# Designing a nanobody against a STAS domain-containing protein

Target, a STAS domain-containing protein from Pseudomonadota: MAAQKDHDADRITIGEDMTIYHAATQKQALIDALKASTRLEIDLSAVGEIDTAGFQLLVLVKREAQRLGKQAHIVAHSEAVRELLDFYNMAAEFGDPLLIPAAGA

Starting nanobody, numbered sequentially rather than by an antibody scheme: EVQLVESGGGLVQPGGSLRLSCTASGMISNIYAMGWYRQAPGNQRELAATILYTGGTKYADSVKGRFTISRDKNTVYLQMNSLKPEDTAVYYCHLFHEDSSGIFRPYWGQGTQVTVSS

Backbone model:
């Protein structure tokens, strides 16, 4: 078989929370999936909780896809992920990168 | 656990004003955004106004110039002037914060009814 015909090979599902405790493993899985495809679909519907490390991983994957000339699309979200992405998009509309208050401010 | 308590809704004539308030209490750490979404019967919930921790504000096009959002600590206010029948909806307070464990969490109020009618 000379060409890949499996649409499931271009899709990855994250089945665990996107937190610091899972970030290294999830990073490796996402980057490997991105390198193995021209168009990666990412399913985050099972991600119940997300922290700053999880968010930074999503930003990394998007930036890496752009650098490699590939596409990465989040095709499903949990409520937690959706709210974070909505906030990120609103913050970006003010012309600055995501602004996060200092701890204790 | 976080609680959002809304007030200020009611019945008002076209052209009138209302001021909504919402106070967040409980285990609140880093507030990133507070705001108001609204839902008219048969419609999806939509953003009316939000204020970010930086002080930046965003408004739906339909309310710009008539609504003003402001925040004082854990309380967000929505001043609604020149109200129109199209503004009739349930208004939900929204809070987006990072809890003490570093987890991003949204919260929604119970909703307060605003009715603009002759």
């Amino acid at each position: 078989m000379a060409a890949q015909k499996d649409h499931d090979a271009d899709r990855i599902t994250i089945g665990e929370d996107m937190t610091i405790y899972h970030a290294a493993t999830q990073k490796q899985a996402l980057i490997d999936a991105l390198k193995a495809s021209t168009r990666l679909e990412i399913d985050l519907s099972a991600v119940g909780e997300i922290d700053t490390a999880g968010f930074q991983l999503l930003v990394l994957v998007k930036r890496e896809a752009q650098r490699l000339g590939k596409q990465a699309h989040i095709v499903a979200h949990s409520e937690a992920v959706r709210e974070l992405l909505d906030f990120y998009n609103m913050a970006a509309e003010f012309g600055d990168p995501l602004l996060i208050p200092a701890a204790g401010a | 656990e976080v609680q959002l308590v809304e007030s200020g809704g009611g019945l008002v004539q076209p052209g009138g004003s209302l001021r909504l308030s919402c106070t967040a209490s409980g285990m609140i750490s880093n507030i990133y955004a507070m705001g108001w979404y609204r839902q008219a019967p048969g419609n999806q919930r939509e953003l009316a106004a939000t204020i970010l921790y930086t002080g930046g504000t965003k408004y739906a096009d339909s309310v710009k110039g008539r609504f003003t959002i402001s925040r004082d600590k854990n309380t967000v206010y929505l001043q609604m002037n020149s109200l129109k029948p199209e503004d009739t909806a349930v208004y939900y307070c929204h809070l987006f914060h990072e809890d003490s464990s570093g987890i991003f969490r949204p919260y929604w109020g119970q909703g307060t009814q605003v009715t603009v009618s002759s």

All structures and binding outcomes here are computed predictions, untested by experiment.

## 1. Mutant G102P

The binder's Gly102, in CDR3, only grazes target Ile50, Asp51 and Thr52. What does G102P do?

Result: The modelled interaction gets much weaker, and no reliable binding pose emerges. Proline restricts the backbone and may forbid a loop shape that glycine allows.

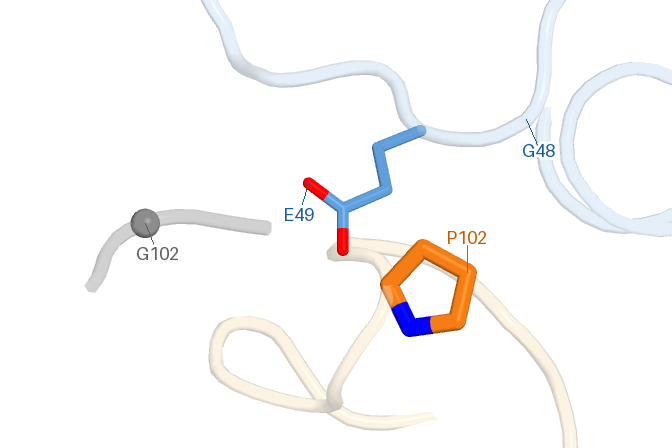
G102P laid onto the parent's pose near target Gly48 and Glu49, with the old side chain gray, the new one orange and target residues blue. Each close-up shows one of several predicted models, with close polar atoms joined by dashes; some don't hold up in repeat predictions, and the text doesn't count them.

## 2. Mutant T54S

The binder's Thr54, in CDR2, has no consistent target contact. Does T54S change anything?

Result: Computed binding goes up, and this mutant becomes the parent sequence. Ser54 packs against target Asp96 and hydrogen-bonds to it, perhaps because the hydroxyl orients more freely without threonine's methyl group. Binder Tyr32 also gains a hydrogen bond to the backbone of target Ile100.

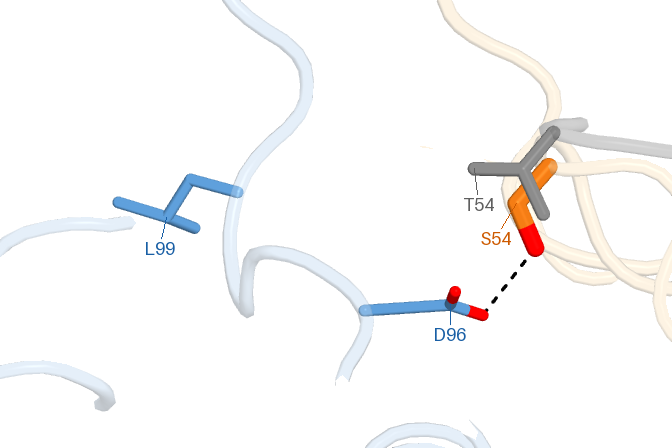
T54S with target Asp96 and Leu99.

## 3. Mutant F104L

In CDR3, binder Phe104 lies against target Ile50, Asp51, Phe55 and Leu84, and forms a backbone-to-backbone hydrogen bond with Ile50. How does F104L fare?

Result: It is predicted to be deleterious and is dropped. Leucine keeps the backbone bond but stops packing against Ile50, and binder Glu98 loses a hydrogen bond to target Thr52. The smaller side chain probably fills this site less completely.

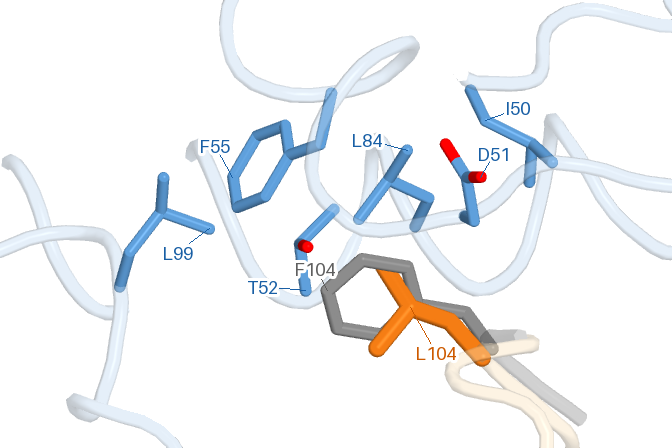
F104L among target Ile50, Asp51, Thr52, Phe55, Leu84 and Leu99.

## 4. Mutant H97N

The binder's His97 sits in CDR3 without a lasting target contact. What follows from H97N?

Result: The mutation is predicted to be neutral, and the parent sequence stays. Asparagine does not engage the target either, which likely explains the indifference.

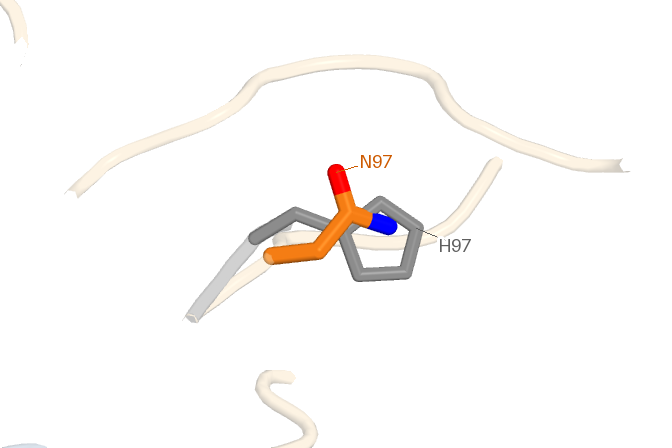
H97N, with no target residue close enough to draw.

## 5. Mutant Y32Q

Binder Tyr32, in CDR1, contacts target Phe87, Leu99 and Ile100 and hydrogen-bonds to the Ile100 backbone. What is the effect of Y32Q?

Result: Computed binding goes down sharply, so tyrosine stays. Glutamine still touches Phe87 and Ile100 but loses Leu99 and the hydrogen bond. A flexible, polar side chain seems a poor substitute for a broad ring among these hydrophobic residues.

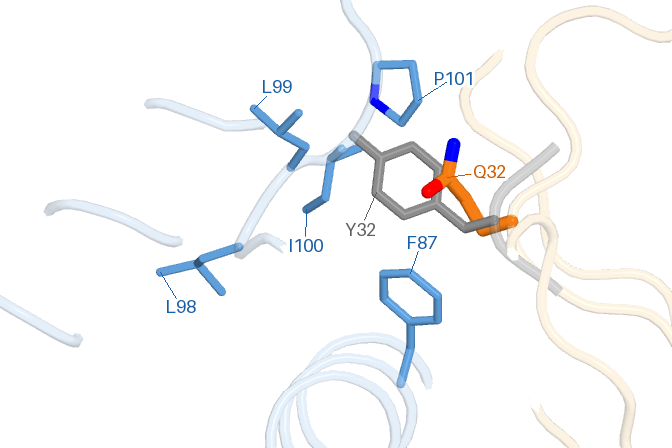
Y32Q with target Phe87, Leu98, Leu99, Ile100 and Pro101.

## 6. Mutant A33S

Next in CDR1, binder Ala33 makes no regular contact with the target. What happens with A33S?

Result: It is predicted to be highly damaging and is discarded. Serine makes no regular contact either, but the pose shifts, and binder Tyr32 and Tyr53 lose their hold on target Ile100. The added hydroxyl may disturb the packing that positions these loops.

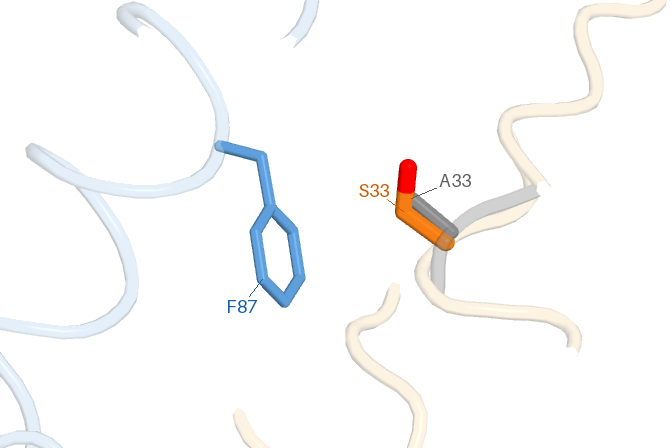
A33S near target Phe87.

## 7. Mutant P106S

The binder's Pro106, in CDR3, rests on target Glu79, Ala80 and Glu83. How does P106S compare?

Result: The modelled interaction gets stronger, making this the new parent sequence. Serine touches only Glu83 but donates a hydrogen bond to it, which proline cannot do. Binder Phe104 gains contact with target Thr52 and Leu99, although other contacts go, including a hydrogen bond from binder Trp108 to target Glu79. The new bond and a more pliable loop may both contribute.

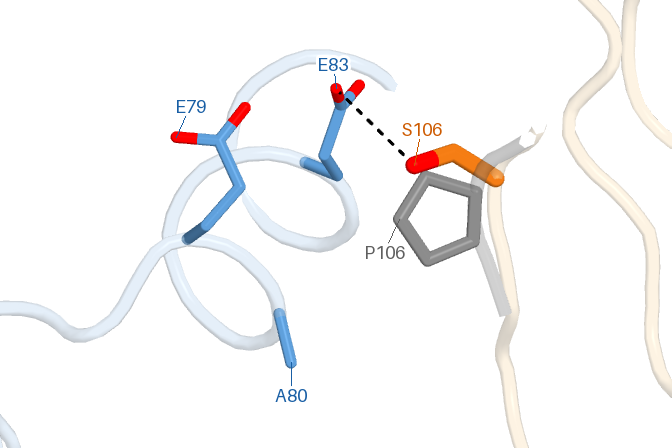
P106S beside target Glu79, Ala80 and Glu83.

## 8. Mutant H97N

Binder His97 still has no stable target contact. What does H97N do now that the parent sequence carries Ser106?

Result: Computed binding is again about level, and histidine is retained. Asn97 finds no partner on the target. Binder Leu52 loses contact with target Met90, at no evident cost.

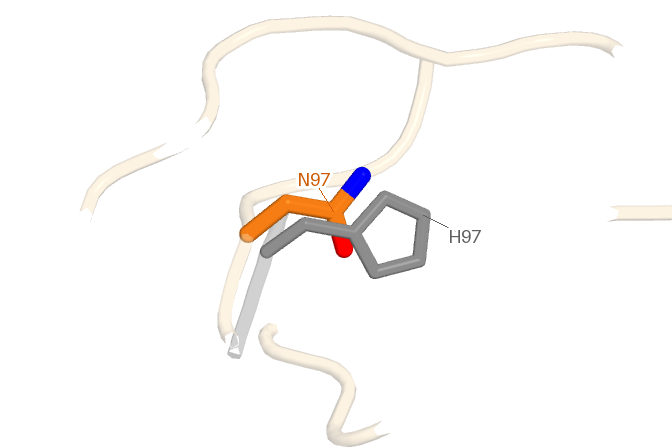
H97N, with no target residue within drawing range.

## 9. Mutant K58Q

In CDR2, binder Lys58 leans on target Met90 and forms a salt bridge with target Glu93. What comes of K58Q?

Result: The modelled interaction gets weaker, so lysine remains. Glutamine preserves the Met90 contact but cannot form the salt bridge, suggesting that the positive charge matters. Binder Tyr53 also loses contact with target Phe87.

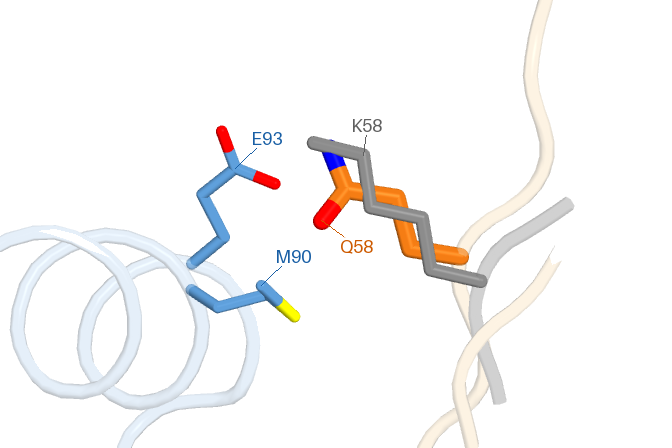
K58Q with target Met90 and Glu93.

## 10. Mutant Y53R

The binder's Tyr53, in CDR2, packs against target Phe87. How does the design respond to Y53R?

Result: The mutation is predicted to be deleterious and is not kept. Arginine forms a salt bridge with target Asp96 but gives up Phe87. The aromatic contact appears to be worth more than an ion pair that must compete with water.

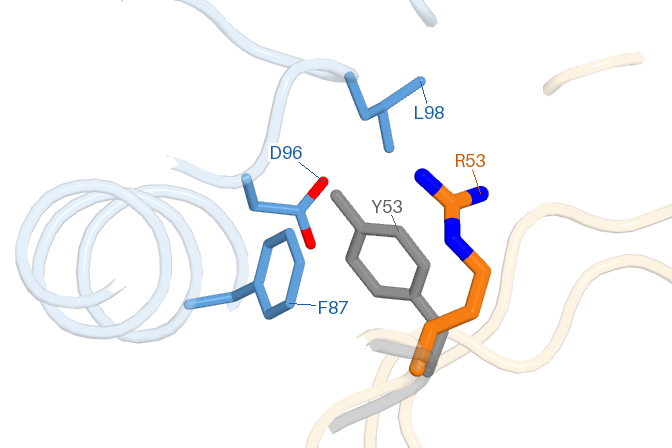
Y53R with target Phe87, Asp96 and Leu98.

## 11. Mutant T57L

Binder Thr57, also in CDR2, just brushes target Phe94. Does T57L make a difference?

Result: It is predicted to be tolerated, with no clear gain, and the parent sequence stands. Leucine hardly reaches Phe94 either, so its extra hydrophobic surface probably goes unused. Contacts lapse between binder Tyr53 and target Phe87, and between binder Phe104 and target Leu99, without evident penalty.

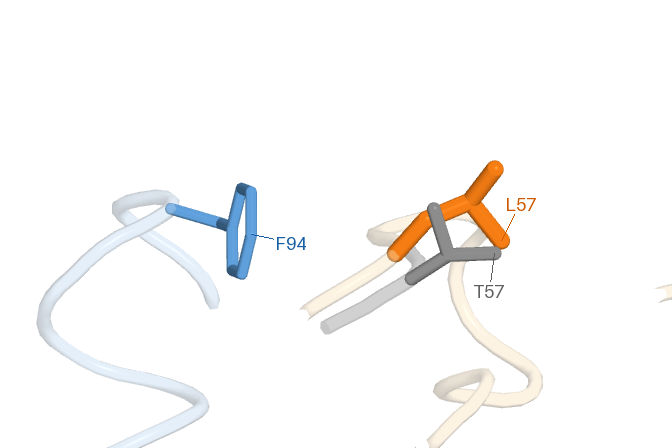
T57L near target Phe94.

## 12. Mutant F96L

The binder's Phe96, in CDR3, spans target Glu83, Leu84 and Phe87. What does F96L bring?

Result: Computed binding goes down steeply, and phenylalanine is retained. Leucine reaches only Phe87, and binder Ser106 also stops packing against Glu83. Other CDR3 contacts rearrange but apparently cannot replace the ring's coverage of this helix.

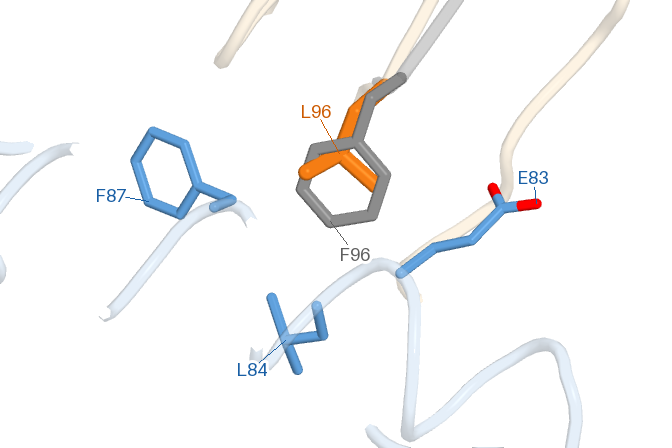
F96L against target Glu83, Leu84 and Phe87.

## 13. Mutant Y32A

In the current parent sequence, binder Tyr32 contacts target Phe87 and Leu99. How does Y32A turn out?

Result: The modelled interaction gets weaker, and the mutant is set aside. Alanine keeps only Phe87, while binder Phe104 and Ser106 also lose contacts. Both alanine and the earlier glutamine miss Leu99, suggesting that tyrosine's value lies partly in bridging it and Phe87.

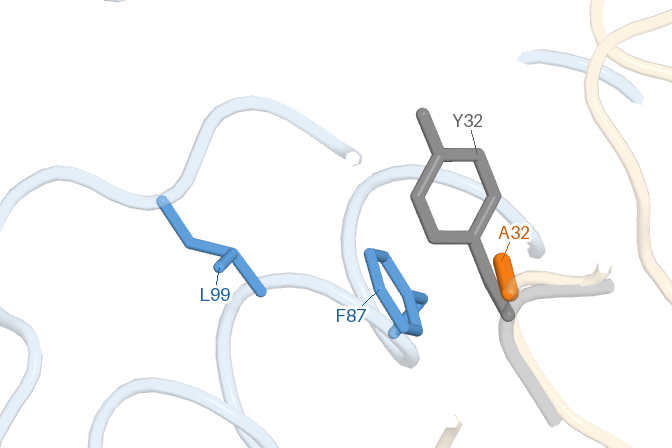
Y32A with target Phe87 and Leu99.

## 14. Mutant F104V

Binder Phe104 now touches target Ile50, Asp51, Thr52, Leu84 and Leu99, with its backbone bond to Ile50 intact. What happens with F104V?

Result: It is predicted to be severely damaging and is dropped. The complex no longer settles into a dependable pose. Valine is shorter still than the leucine tried earlier, which supports the idea that this site needs a large side chain to anchor CDR3.

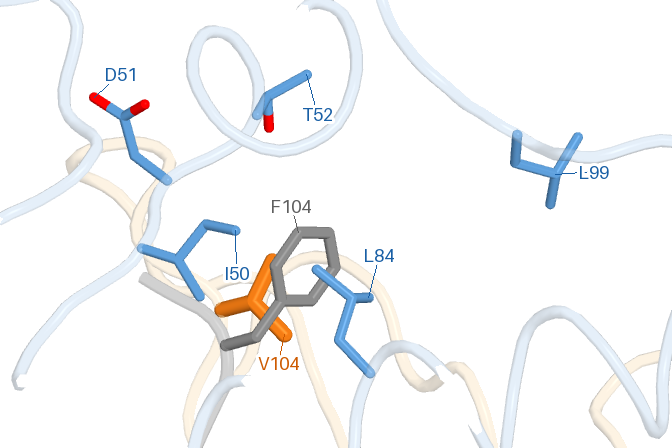
F104V among target Ile50, Asp51, Thr52, Leu84 and Leu99.

## 15. Mutant E98Q

The binder's Glu98, in CDR3, is at this stage only in marginal contact with target Thr52. What is the effect of E98Q?

Result: The mutation is predicted to be beneficial and joins the parent sequence. Gln98 hydrogen-bonds to Thr52, while binder Phe104 stops packing against that residue. The amide can both donate and accept hydrogen bonds, and shedding a negative charge may also help near target Glu49 and Asp51.

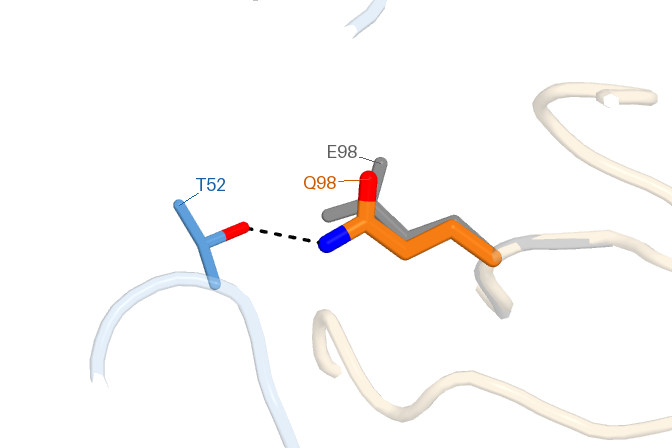
E98Q beside target Thr52.

## 16. Mutant I31V

In CDR1, binder Ile31 merely skims target Ile100. Does I31V matter?

Result: Computed binding is essentially unchanged, so the parent sequence keeps isoleucine. Valine makes the same faint contact, suggesting that the missing methyl group contributes little.

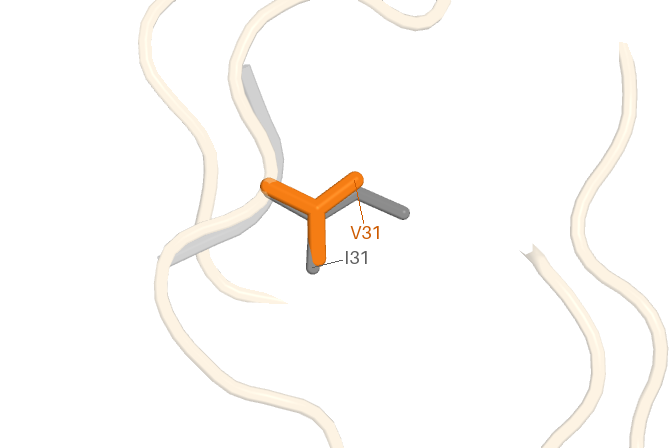
I31V, with no target residue near enough to show.

## 17. Mutant S106K

Binder Ser106 currently packs against target Glu83. How does S106K fare?

Result: Computed binding goes down, and serine stays. Lysine keeps the Glu83 contact and forms a salt bridge with target Glu79, but it also approaches the positively charged target Arg82. Binder His94 loses its hydrogen bond to Glu83. That loss and the repulsion plausibly outweigh the new ion pair.

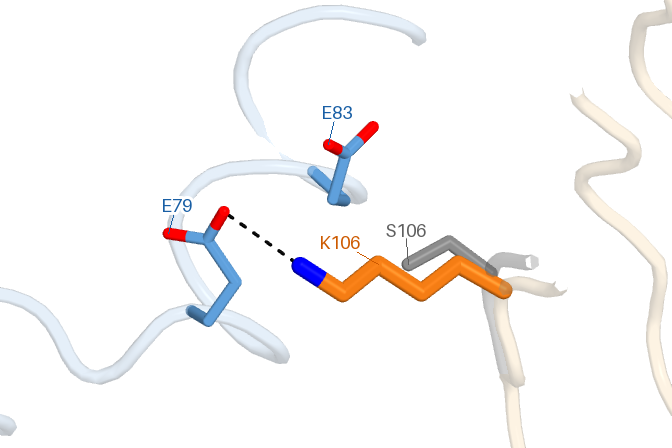
S106K with target Glu79 and Glu83.

## The final design

The best design is mutant 15, which carries T54S + E98Q + P106S. Its modelled interaction is much stronger than that of the starting nanobody, and its interface is predicted with confidence.

Final sequence: EVQLVESGGGLVQPGGSLRLSCTASGMISNIYAMGWYRQAPGNQRELAATILYSGGTKYADSVKGRFTISRDKNTVYLQMNSLKPEDTAVYYCHLFHQDSSGIFRSYWGQGTQVTVSS

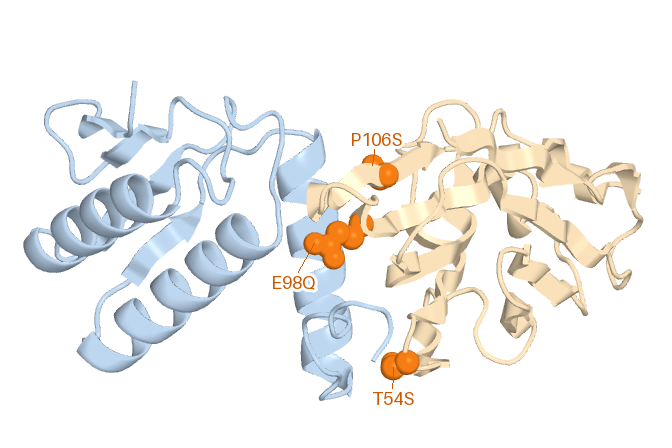
The whole final complex, with the target pale blue, the binder pale orange and the side chains that differ from the start as orange spheres.

## What this target wants from a binder

The predictions favor large aromatic side chains at the core of the interface. Binder Tyr32, Tyr53 and Phe96 gather around target Phe87, with Tyr32 extending to target Leu99 and Ile100, and Phe96 to target Glu83 and Leu84. Binder Phe104 covers target Ile50, Asp51 and Leu84 and pairs its backbone with Ile50. Every replacement tried at these aromatic positions lowers computed binding.

Around this core, the models favor well-placed polar partners: binder Ser54 for target Asp96, binder Gln98 for target Thr52, and the positive charge of binder Lys58 for target Glu93. Serine is the preferred residue of those tried at binder position 106, although its hydrogen bond to target Glu83 is absent from the final model. Other binder residues contribute contacts but are not probed by mutation: His94 hydrogen-bonds to target Glu83, Ile103 and Arg105 meet target Glu49, and Thr50 and Leu52 rest on target Met90.

Binder positions 31, 57 and 97 tolerate the substitutions tried, without predicted gain. The predictions argue against shrinking the aromatic anchors, and against new salt bridges that cost a ring contact or bring like charges together. They also favor leaving binder Ala33 and Gly102 alone, since both have little contact with the target yet appear to hold the binding loops in shape.